Our target is a bacterial YdhG-like domain-containing protein, with this sequence: MATAKQPVTAPTVISVDDFLAGNPDERRRADAGRLRAIMGELTGEPAVMWGPSIVGFGSYHYTYESGRSGDAPLVGFSPRKQNLVLYLTGGGLEERDDALLARLGPHRAGQGCIYLRRLDDVDESVLRQLIERTVQVHRGVDGGSGR

Our starting design is a minibinder of 94 residues: MKKKLTEEEKEEKRKEILKLAKEIYKIVKKVKKLIKKLHGGGPPVPIENAFLHEYEYMKEVVEDMYTIDASQALLAVRRFHEYAKQFYENLKKQ

Predicted structure:
């Protein structure tokens, strides 16, 4: 079906458990475990490796005007050396005056993503709302499919 | 099953990591150039952004290769090398 166009980030044989357990930083392992639980709850989807370091939940399909298309996780994260990266693509992070993001606590915003030093530094209720908002956009209440 | 590596074996793995990192850099430059061309300067689509983020992770692995397990570092760099080659080929076909 889409296997001929399967994205290069297709799931690997590496289990999420093995990947996360391999991180030598106890605080990173703890934060990753919490993020996995939160995103699993809010999506109802299992964690899957979407690449060498990106843990993703669920999927959505996108198509842009050139006709190019692909799949991406609804939400995801990557525990990095200095940061946790949260992938919340399409969830409104590009809005200039995002009131939710303003209430989150210490962070840096990137293109479709948020960088956190520690999960304990931010308001978990606000974090859950940001994740939930992203999931709702992708799950088709909009009918806008893949944007 | 696996014996503890000698210092010579670790050195050989690190030499390969550095060689692959150079090849990966060249591929990533081509990918970045092609992404920019395909979108007329617009932002990357989700899978392209993920690729760029995975490259940042790979650079961390290379930077830390003397402090983490050499076999695990090499495995990670080899996986990214294959991933980058395939990503570039697929991107060219669009």
């Amino acid at each position: 079906m889409a296997t001929a166009k399967q994205p290069v980030t297709a799931p690997t044989v590496i289990s999420v458990d093995d990947f996360l357990a391999g991180n030598p930083d106890e605080r990173r392992r703890a934060d990753a475990g919490r993020l996995r639980a939160i995103m699993g709850e809010l999506t109802g989807e299992p964690a899957v490796m979407w690449g060498p370091s990106i843990v993703g939940f669920g999927s959505y399909h996108y198509t842009y005007e050139s006709g190019r298309s692909g799949d991406a996780p609804l939400v995801g994260f990557s525990p990095r050396k200095q940061n946790l990266v949260l992938y919340l693509t399409g969830g409104g992070l590009e809005e200039r005056d995002d009131a939710l993001l303003a209430r989150l606590g210490p962070h840096r915003a990137g293109q479709g993503c948020i960088y956190l030093r520690r999960l304990d530094d931010v308001d978990e209720s606000v974090l859950r709302q940001l994740i939930e908002r992203t999931v709702q956009v992708h799950r088709g209440v909009d009918g806008g499919s893949g944007r | 099953m696996k014996k503890k590596l000698t210092e010579e074996e670790k050195e050989e793995k690190r030499k390969e990591i550095l060689k692959l990192a150079k090849e990966i850099y060249k591929i990533v430059k081509k990918v970045k150039k092609l992404i920019k061309k395909l979108h007329g300067g617009g932002p990357p689509v989700p899978i392209e952004n993920a690729f760029l983020h995975e490259y940042e992770y790979m650079k961390e692995v290379v930077e830390d290769m003397y402090t983490i397990d050499a076999s695990q570092a090499l495995l990670a760099v080899r996986r990214f090398h294959e991933y980058a080659k395939q990503f570039y080929e697929n991107l060219k076909k669009q």

The site spans several strands and loops of the target. The strands present Tyr62, Tyr64, Tyr87, Tyr115 and the positively charged Arg68. One loop runs from Trp50 to Ile54, and another carries Arg80 and Lys81. The binder lays its second helix across this surface, with its third helix alongside.

Every structure and binding effect we discuss is a prediction, as none of these binders has been made or assayed. Each mutant is built from the current lead and compared with it, and at the outset that lead is the starting design.

We begin in the binder's third helix with p.Phe80Lys, where the phenylalanine just grazes the target's Pro52. The replacement is predicted to diminish binding sharply. The lysine finds no steady partner, the binder shifts, and its Glu54 loses part of its hold on target Pro52 and Ser53. The ring probably helps position the helices, so a residue can matter while hardly touching the target.

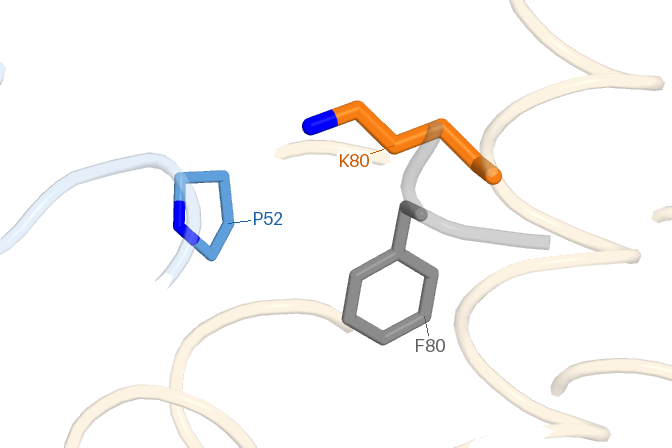
Binder replacement p.Phe80Lys beside target Pro52, with the old side chain in gray, the new one in orange and the target in blue. These views use one predicted model apiece and draw its polar contacts as dashes; the text follows the consensus of the predictions, so the two can differ.

In the second helix, p.His53Lys replaces a histidine that hydrogen-bonds to the target's Tyr87 and rests against both that ring and Tyr115. This mutant is predicted to diminish binding. The lysine lies along target Tyr87 and Cys113 and bonds to Gln111, but the Tyr87 hydrogen bond and the Tyr115 contact are gone. A flexible, charged chain seems a poorer match for these tyrosines.

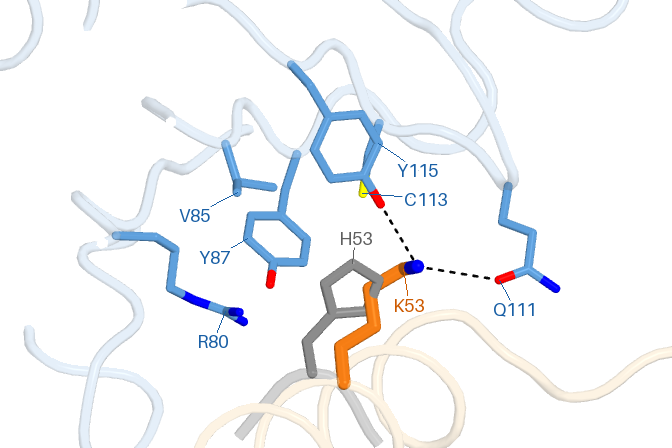
Binder replacement p.His53Lys among target Tyr87, Gln111, Cys113 and Tyr115.

At the binder's C-terminus, p.Gln94Glu changes a glutamine that leans on the target's Arg68. Predicted binding is essentially unchanged. The glutamate keeps the contact and adds a salt bridge, but an ion pair at a mobile chain end may gain little over contact with water. We keep the glutamine.

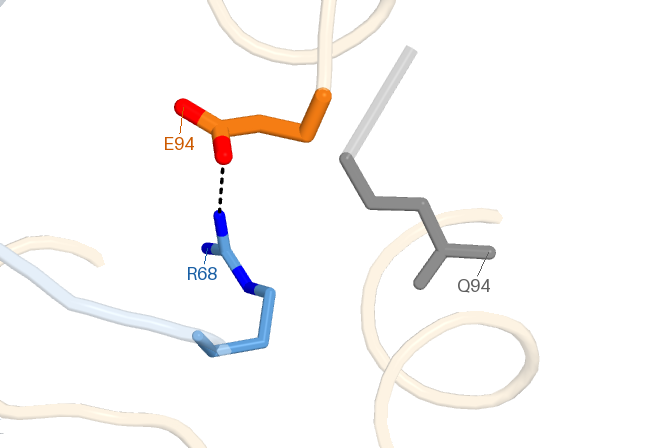
Binder replacement p.Gln94Glu next to target Arg68.

With p.Glu60Arg we reverse a charge in the second helix, where the glutamate accepts a hydrogen bond from the backbone of target Lys81. The prediction is that binding is greatly diminished. No reliable bound arrangement emerges, so we have no new contacts to read. Arginine cannot accept that bond, and it is presumably repelled by the target's Arg80 and Lys81.

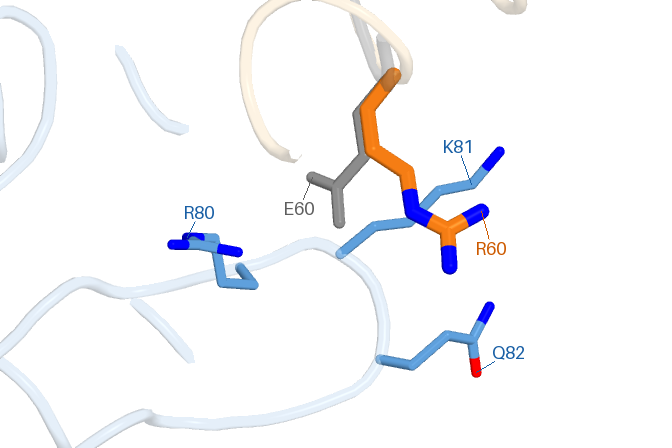
Binder replacement p.Glu60Arg, overlaid on the current lead's pose, with target Arg80, Lys81 and Gln82.

One helical turn along, p.Asp64Gly replaces an aspartate that forms a salt bridge with target Lys81. This is predicted to diminish binding severely. Glycine makes no lasting contact with the target. The lost charge pair is a likely cause, and glycine's flexibility may also loosen the helix.

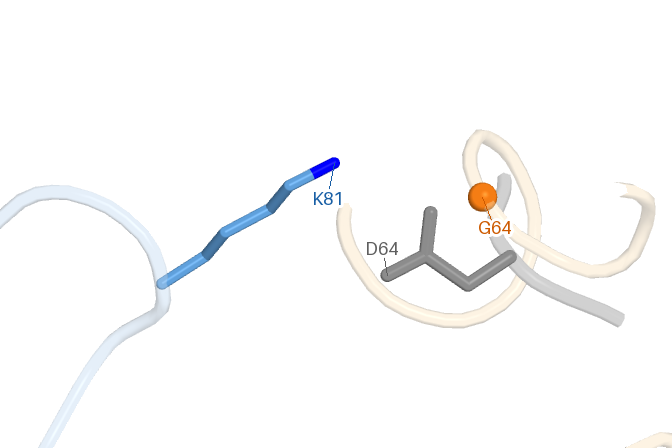
Binder replacement p.Asp64Gly opposite target Lys81.

We return to the histidine that sits against target Tyr87 and Tyr115 with p.His53Thr. Here the replacement is predicted to diminish binding by a wide margin. Threonine still touches Tyr87, but it neither bonds to it nor reaches Tyr115, and the binder's Asn49 loses its hydrogen bond to the backbone of target Gln111. The side chain is probably too short, and its branching is also awkward in a helix.

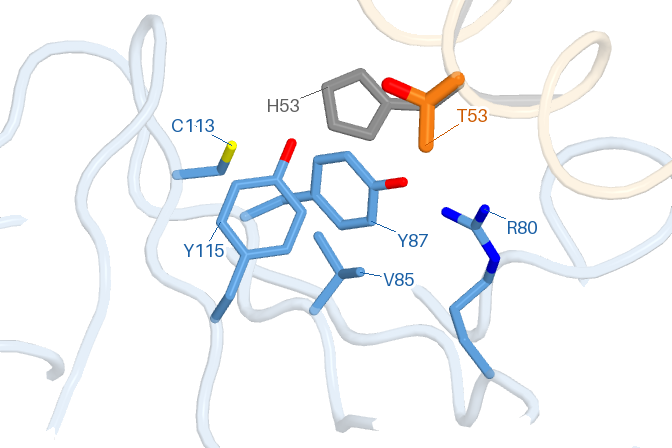
Binder replacement p.His53Thr with target Val85, Tyr87, Cys113 and Tyr115.

Next door is p.Glu54Leu. The glutamate nestles against the target loop from Gly51 to Ile54, hydrogen-bonding to the backbone of Ser53 and Ile54 and to the Ser53 side chain. Leucine is predicted to diminish binding drastically. This mutant cannot be placed on the target with confidence. A plausible reading is that a pure hydrocarbon leaves the loop's polar groups without a partner.

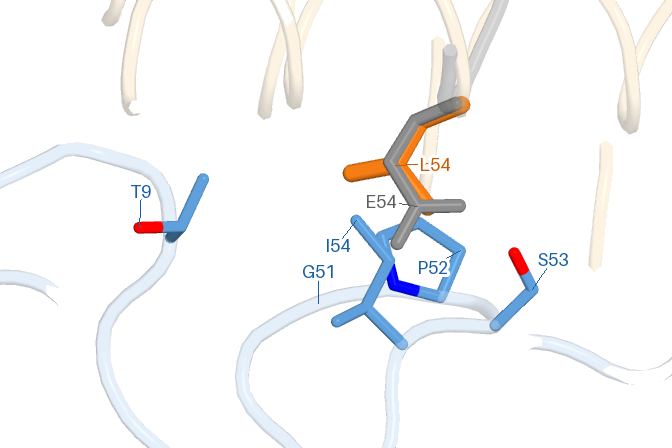
Binder replacement p.Glu54Leu, overlaid on the current lead's pose, with target Gly51, Pro52, Ser53 and Ile54.

At the same position, p.Glu54Asn exchanges that loop-bound glutamate for a shorter, neutral amide. It is predicted to boost binding greatly. Asparagine bonds to the backbone of target Trp50 and Ser53 and to the Ser53 side chain, while fitting against Gly51, Pro52 and Ile54. The binder's Tyr83 also gains target Gly51 and leaves Val8. An amide both donates and accepts hydrogen bonds, which likely suits this backbone better than a carboxylate that only accepts. This mutant becomes the current lead, and we carry Asn54 forward.

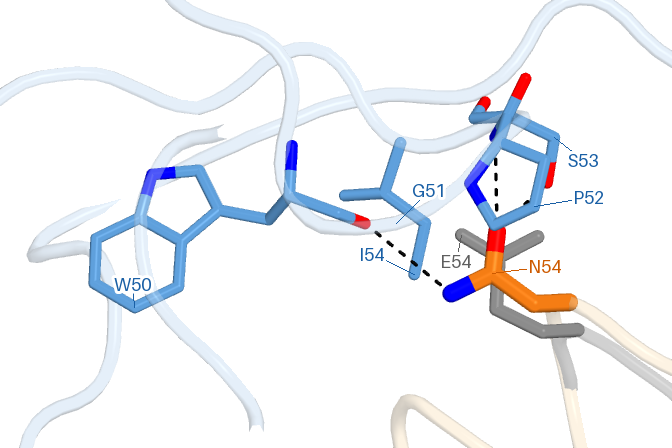
Binder replacement p.Glu54Asn against the target loop from Trp50 to Ile54.

Now consider p.Glu60Leu. In the current lead, the glutamate lies against target Arg80 and Lys81, with a salt bridge to the first and a hydrogen bond to the backbone of the second. The replacement is predicted to diminish binding steeply, and it yields no trustworthy pose. Since neutral leucine and positive arginine both fare badly, the carboxylate itself appears to be what counts.

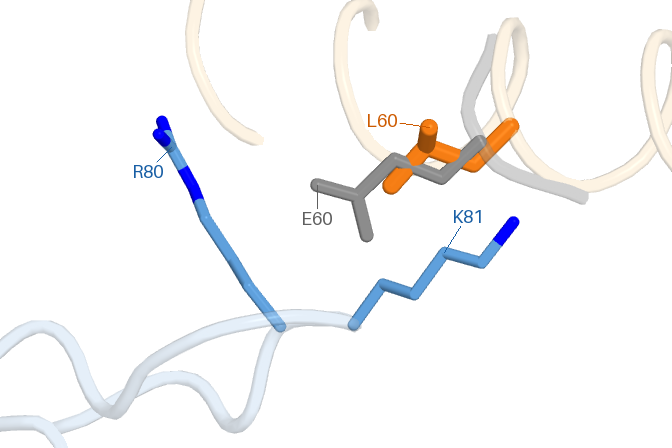
Binder replacement p.Glu60Leu beside target Arg80 and Lys81.

Near the start of the second helix, p.Ile47Ser replaces an isoleucine that touches the target's Thr9 and Tyr62. Binding is predicted to stay about level. Serine keeps the Thr9 contact and hydrogen-bonds to Tyr62 through both its backbone and its side chain. The polar bonds may simply offset the lost packing, and the lead retains isoleucine.

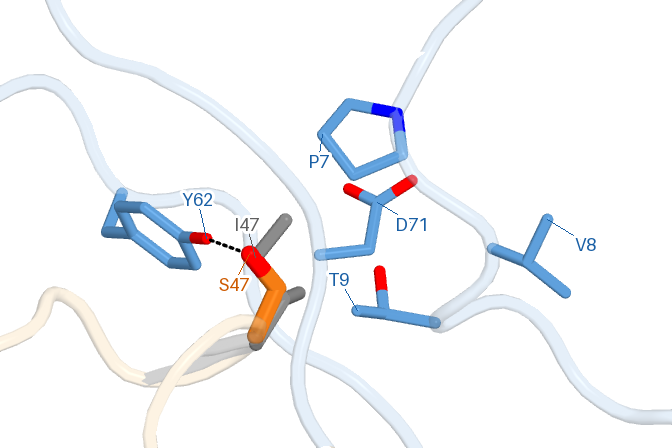
Binder replacement p.Ile47Ser near target Thr9, Tyr62 and Asp71.

With p.Asn54Tyr, an aromatic ring takes the place of the amide that bonds to target Trp50 and Ser53. This is predicted to diminish binding. Tyrosine keeps a bond to the Trp50 backbone and presses against the loop, but both bonds to Ser53 disappear. Added bulk apparently does not make up for them.

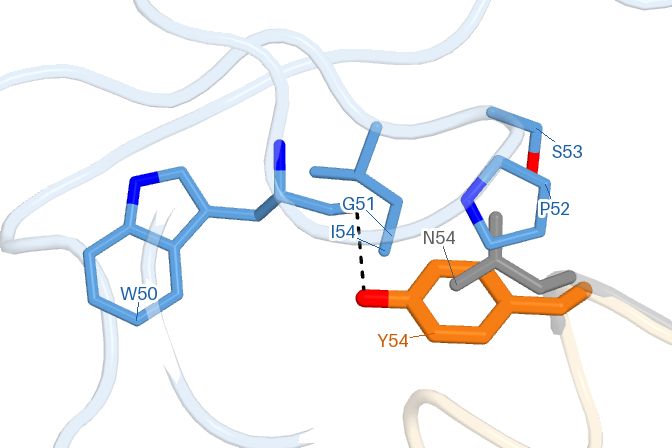
Binder replacement p.Asn54Tyr with target Trp50, Gly51, Pro52, Ser53 and Ile54.

On the third helix, p.Tyr83His alters a ring that covers the target's Gly51 and Pro52. Predicted binding is strongly diminished. Histidine only skims those two residues. Glycine and proline offer a good resting surface for a broad aromatic face, and the smaller, more polar ring probably covers too little of it.

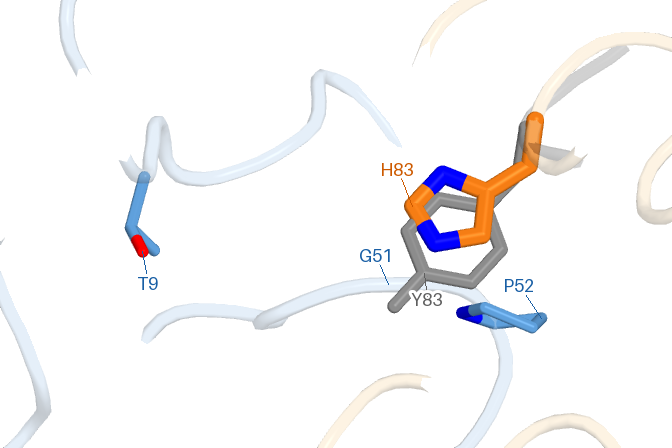
Binder replacement p.Tyr83His near target Thr9, Gly51 and Pro52.

We move to the first helix for p.His39Asn, where the histidine makes only glancing contact with target Arg68. The replacement is predicted to boost binding. Asparagine forms a hydrogen bond with that arginine, although the binder's Ile47 slips off target Thr9. The amide oxygen is a natural acceptor for a guanidinium group, which likely explains the gain. The current lead now carries both Asn39 and Asn54.

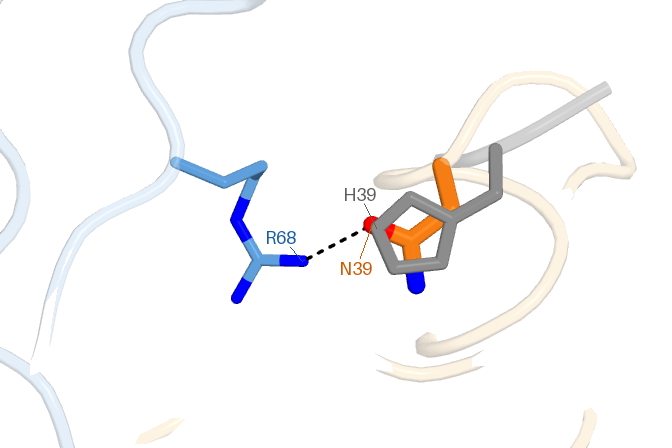
Binder replacement p.His39Asn beside target Arg68.

Staying there, p.Asn39Trp puts a large indole in place of the amide bonded to target Arg68. Tryptophan is predicted to diminish binding. It rests on target Tyr64 and Arg68 without the hydrogen bond. Meanwhile the binder's Val45 loses target Tyr62 and Arg68, and its Ile47 loses target Trp50. The ring seems to make its own contacts at its neighbours' expense.

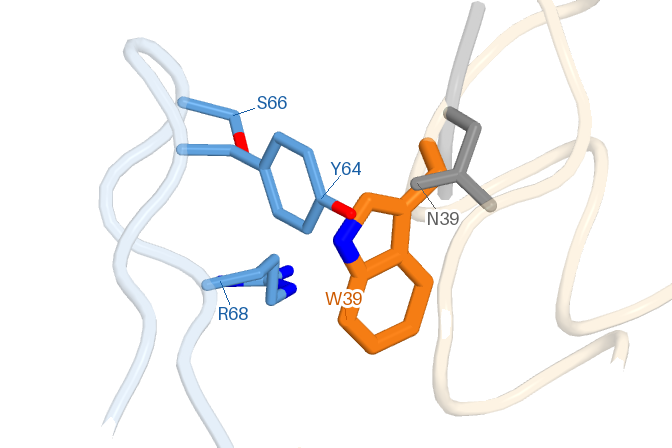
Binder replacement p.Asn39Trp with target Tyr64, Ser66 and Arg68.

Back in the second helix, p.Ala50Leu enlarges an alanine that scarcely reaches the target's Ile54. The larger side chain is predicted to boost binding. Leucine settles against target Ile54, Pro73 and Tyr87, and the backbone of binder Pro44 gains a hydrogen bond to target Gln111. It probably fills a nonpolar hollow that the methyl group leaves open. Leu50 joins the two asparagines in the current lead.

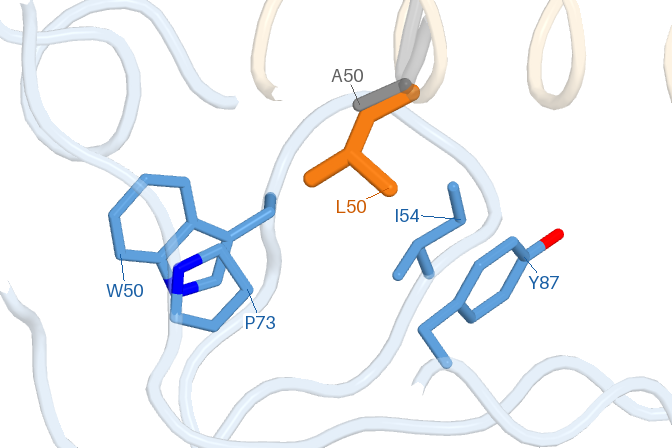
Binder replacement p.Ala50Leu among target Trp50, Ile54, Pro73 and Tyr87.

In p.His53Gln, the outgoing histidine still bonds to target Tyr87 and contacts both it and Tyr115. We see little change in predicted binding. Glutamine preserves the bond and packing with Tyr87 and adds a bond to target Arg80, while the binder gives up contacts with target Tyr115, Thr89 and Gln111. Of the replacements tried here, only this one keeps the Tyr87 bond, which suggests that the bond matters, though the others were made in an earlier lead. Histidine stays.

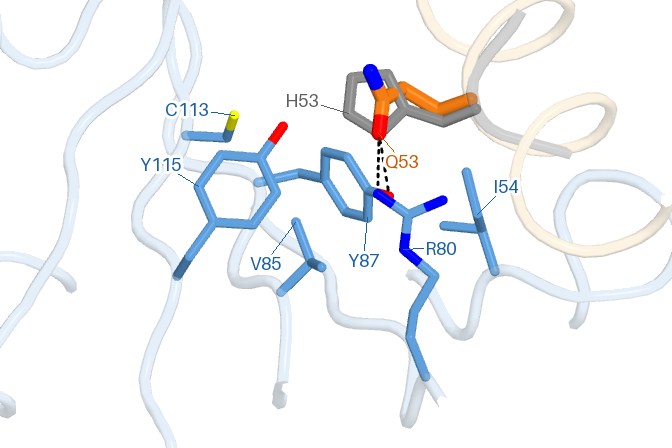
Binder replacement p.His53Gln with target Arg80, Tyr87 and Tyr115.

We revisit p.Gln94Glu in the current lead, where the terminal glutamine lightly brushes target Ala4 and Arg68. Binding is again predicted to be much the same. The salt bridge to Arg68 forms, but binder Pro44 loses its bond to target Gln111, and binder Glu60 no longer rests against target Lys81. These changes may cancel, or the terminal ion pair may just be worth little. The replacement is not carried forward.

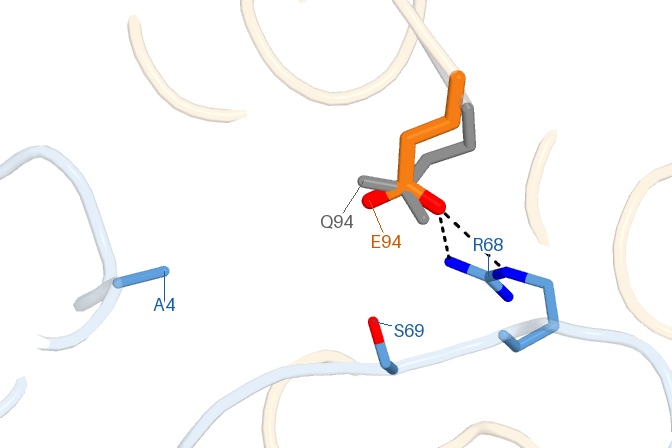
Binder replacement p.Gln94Glu near target Ala4, Arg68 and Ser69.

The best design of the series thus combines p.His39Asn, p.Ala50Leu and p.Glu54Asn, and it is predicted to bind far better than the start. Here is its sequence: MKKKLTEEEKEEKRKEILKLAKEIYKIVKKVKKLIKKLNGGGPPVPIENLFLHNYEYMKEVVEDMYTIDASQALLAVRRFHEYAKQFYENLKKQ

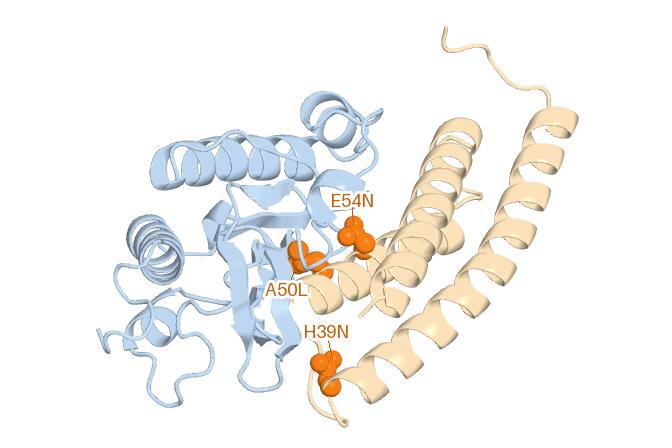
The whole final complex, with the target in pale blue, the binder in pale orange, and the binder's Asn39, Leu50 and Asn54 side chains as orange spheres.

So what does this target want from a binder? The predictions favor an interface carried by the second helix. At binder position 54 they favor a compact amide that bonds to the target loop at Trp50 and Ser53, and at 50 a nonpolar side chain, leucine here, that reaches target Ile54, Pro73 and Tyr87. Position 53 does best with histidine or glutamine, each of which bonds to target Tyr87. Acidic residues at 60 and 64 answer the target's Arg80 and Lys81.

From the flanking helices, the predictions favor the binder's Phe80 and Tyr83 rings near target Pro52, and a small hydrogen-bond acceptor at 39 facing target Arg68. Binder positions 47 and 94 tolerate the replacements tried.

They argue against removing or reversing those acidic charges, against lysine or threonine at 53, and against trading the third helix's rings for charged or smaller polar groups. And they favor added bulk only where a nonpolar space seems ready for it, as at 50. At 39 and 54, where a small amide makes specific hydrogen bonds, a large ring is predicted to diminish binding.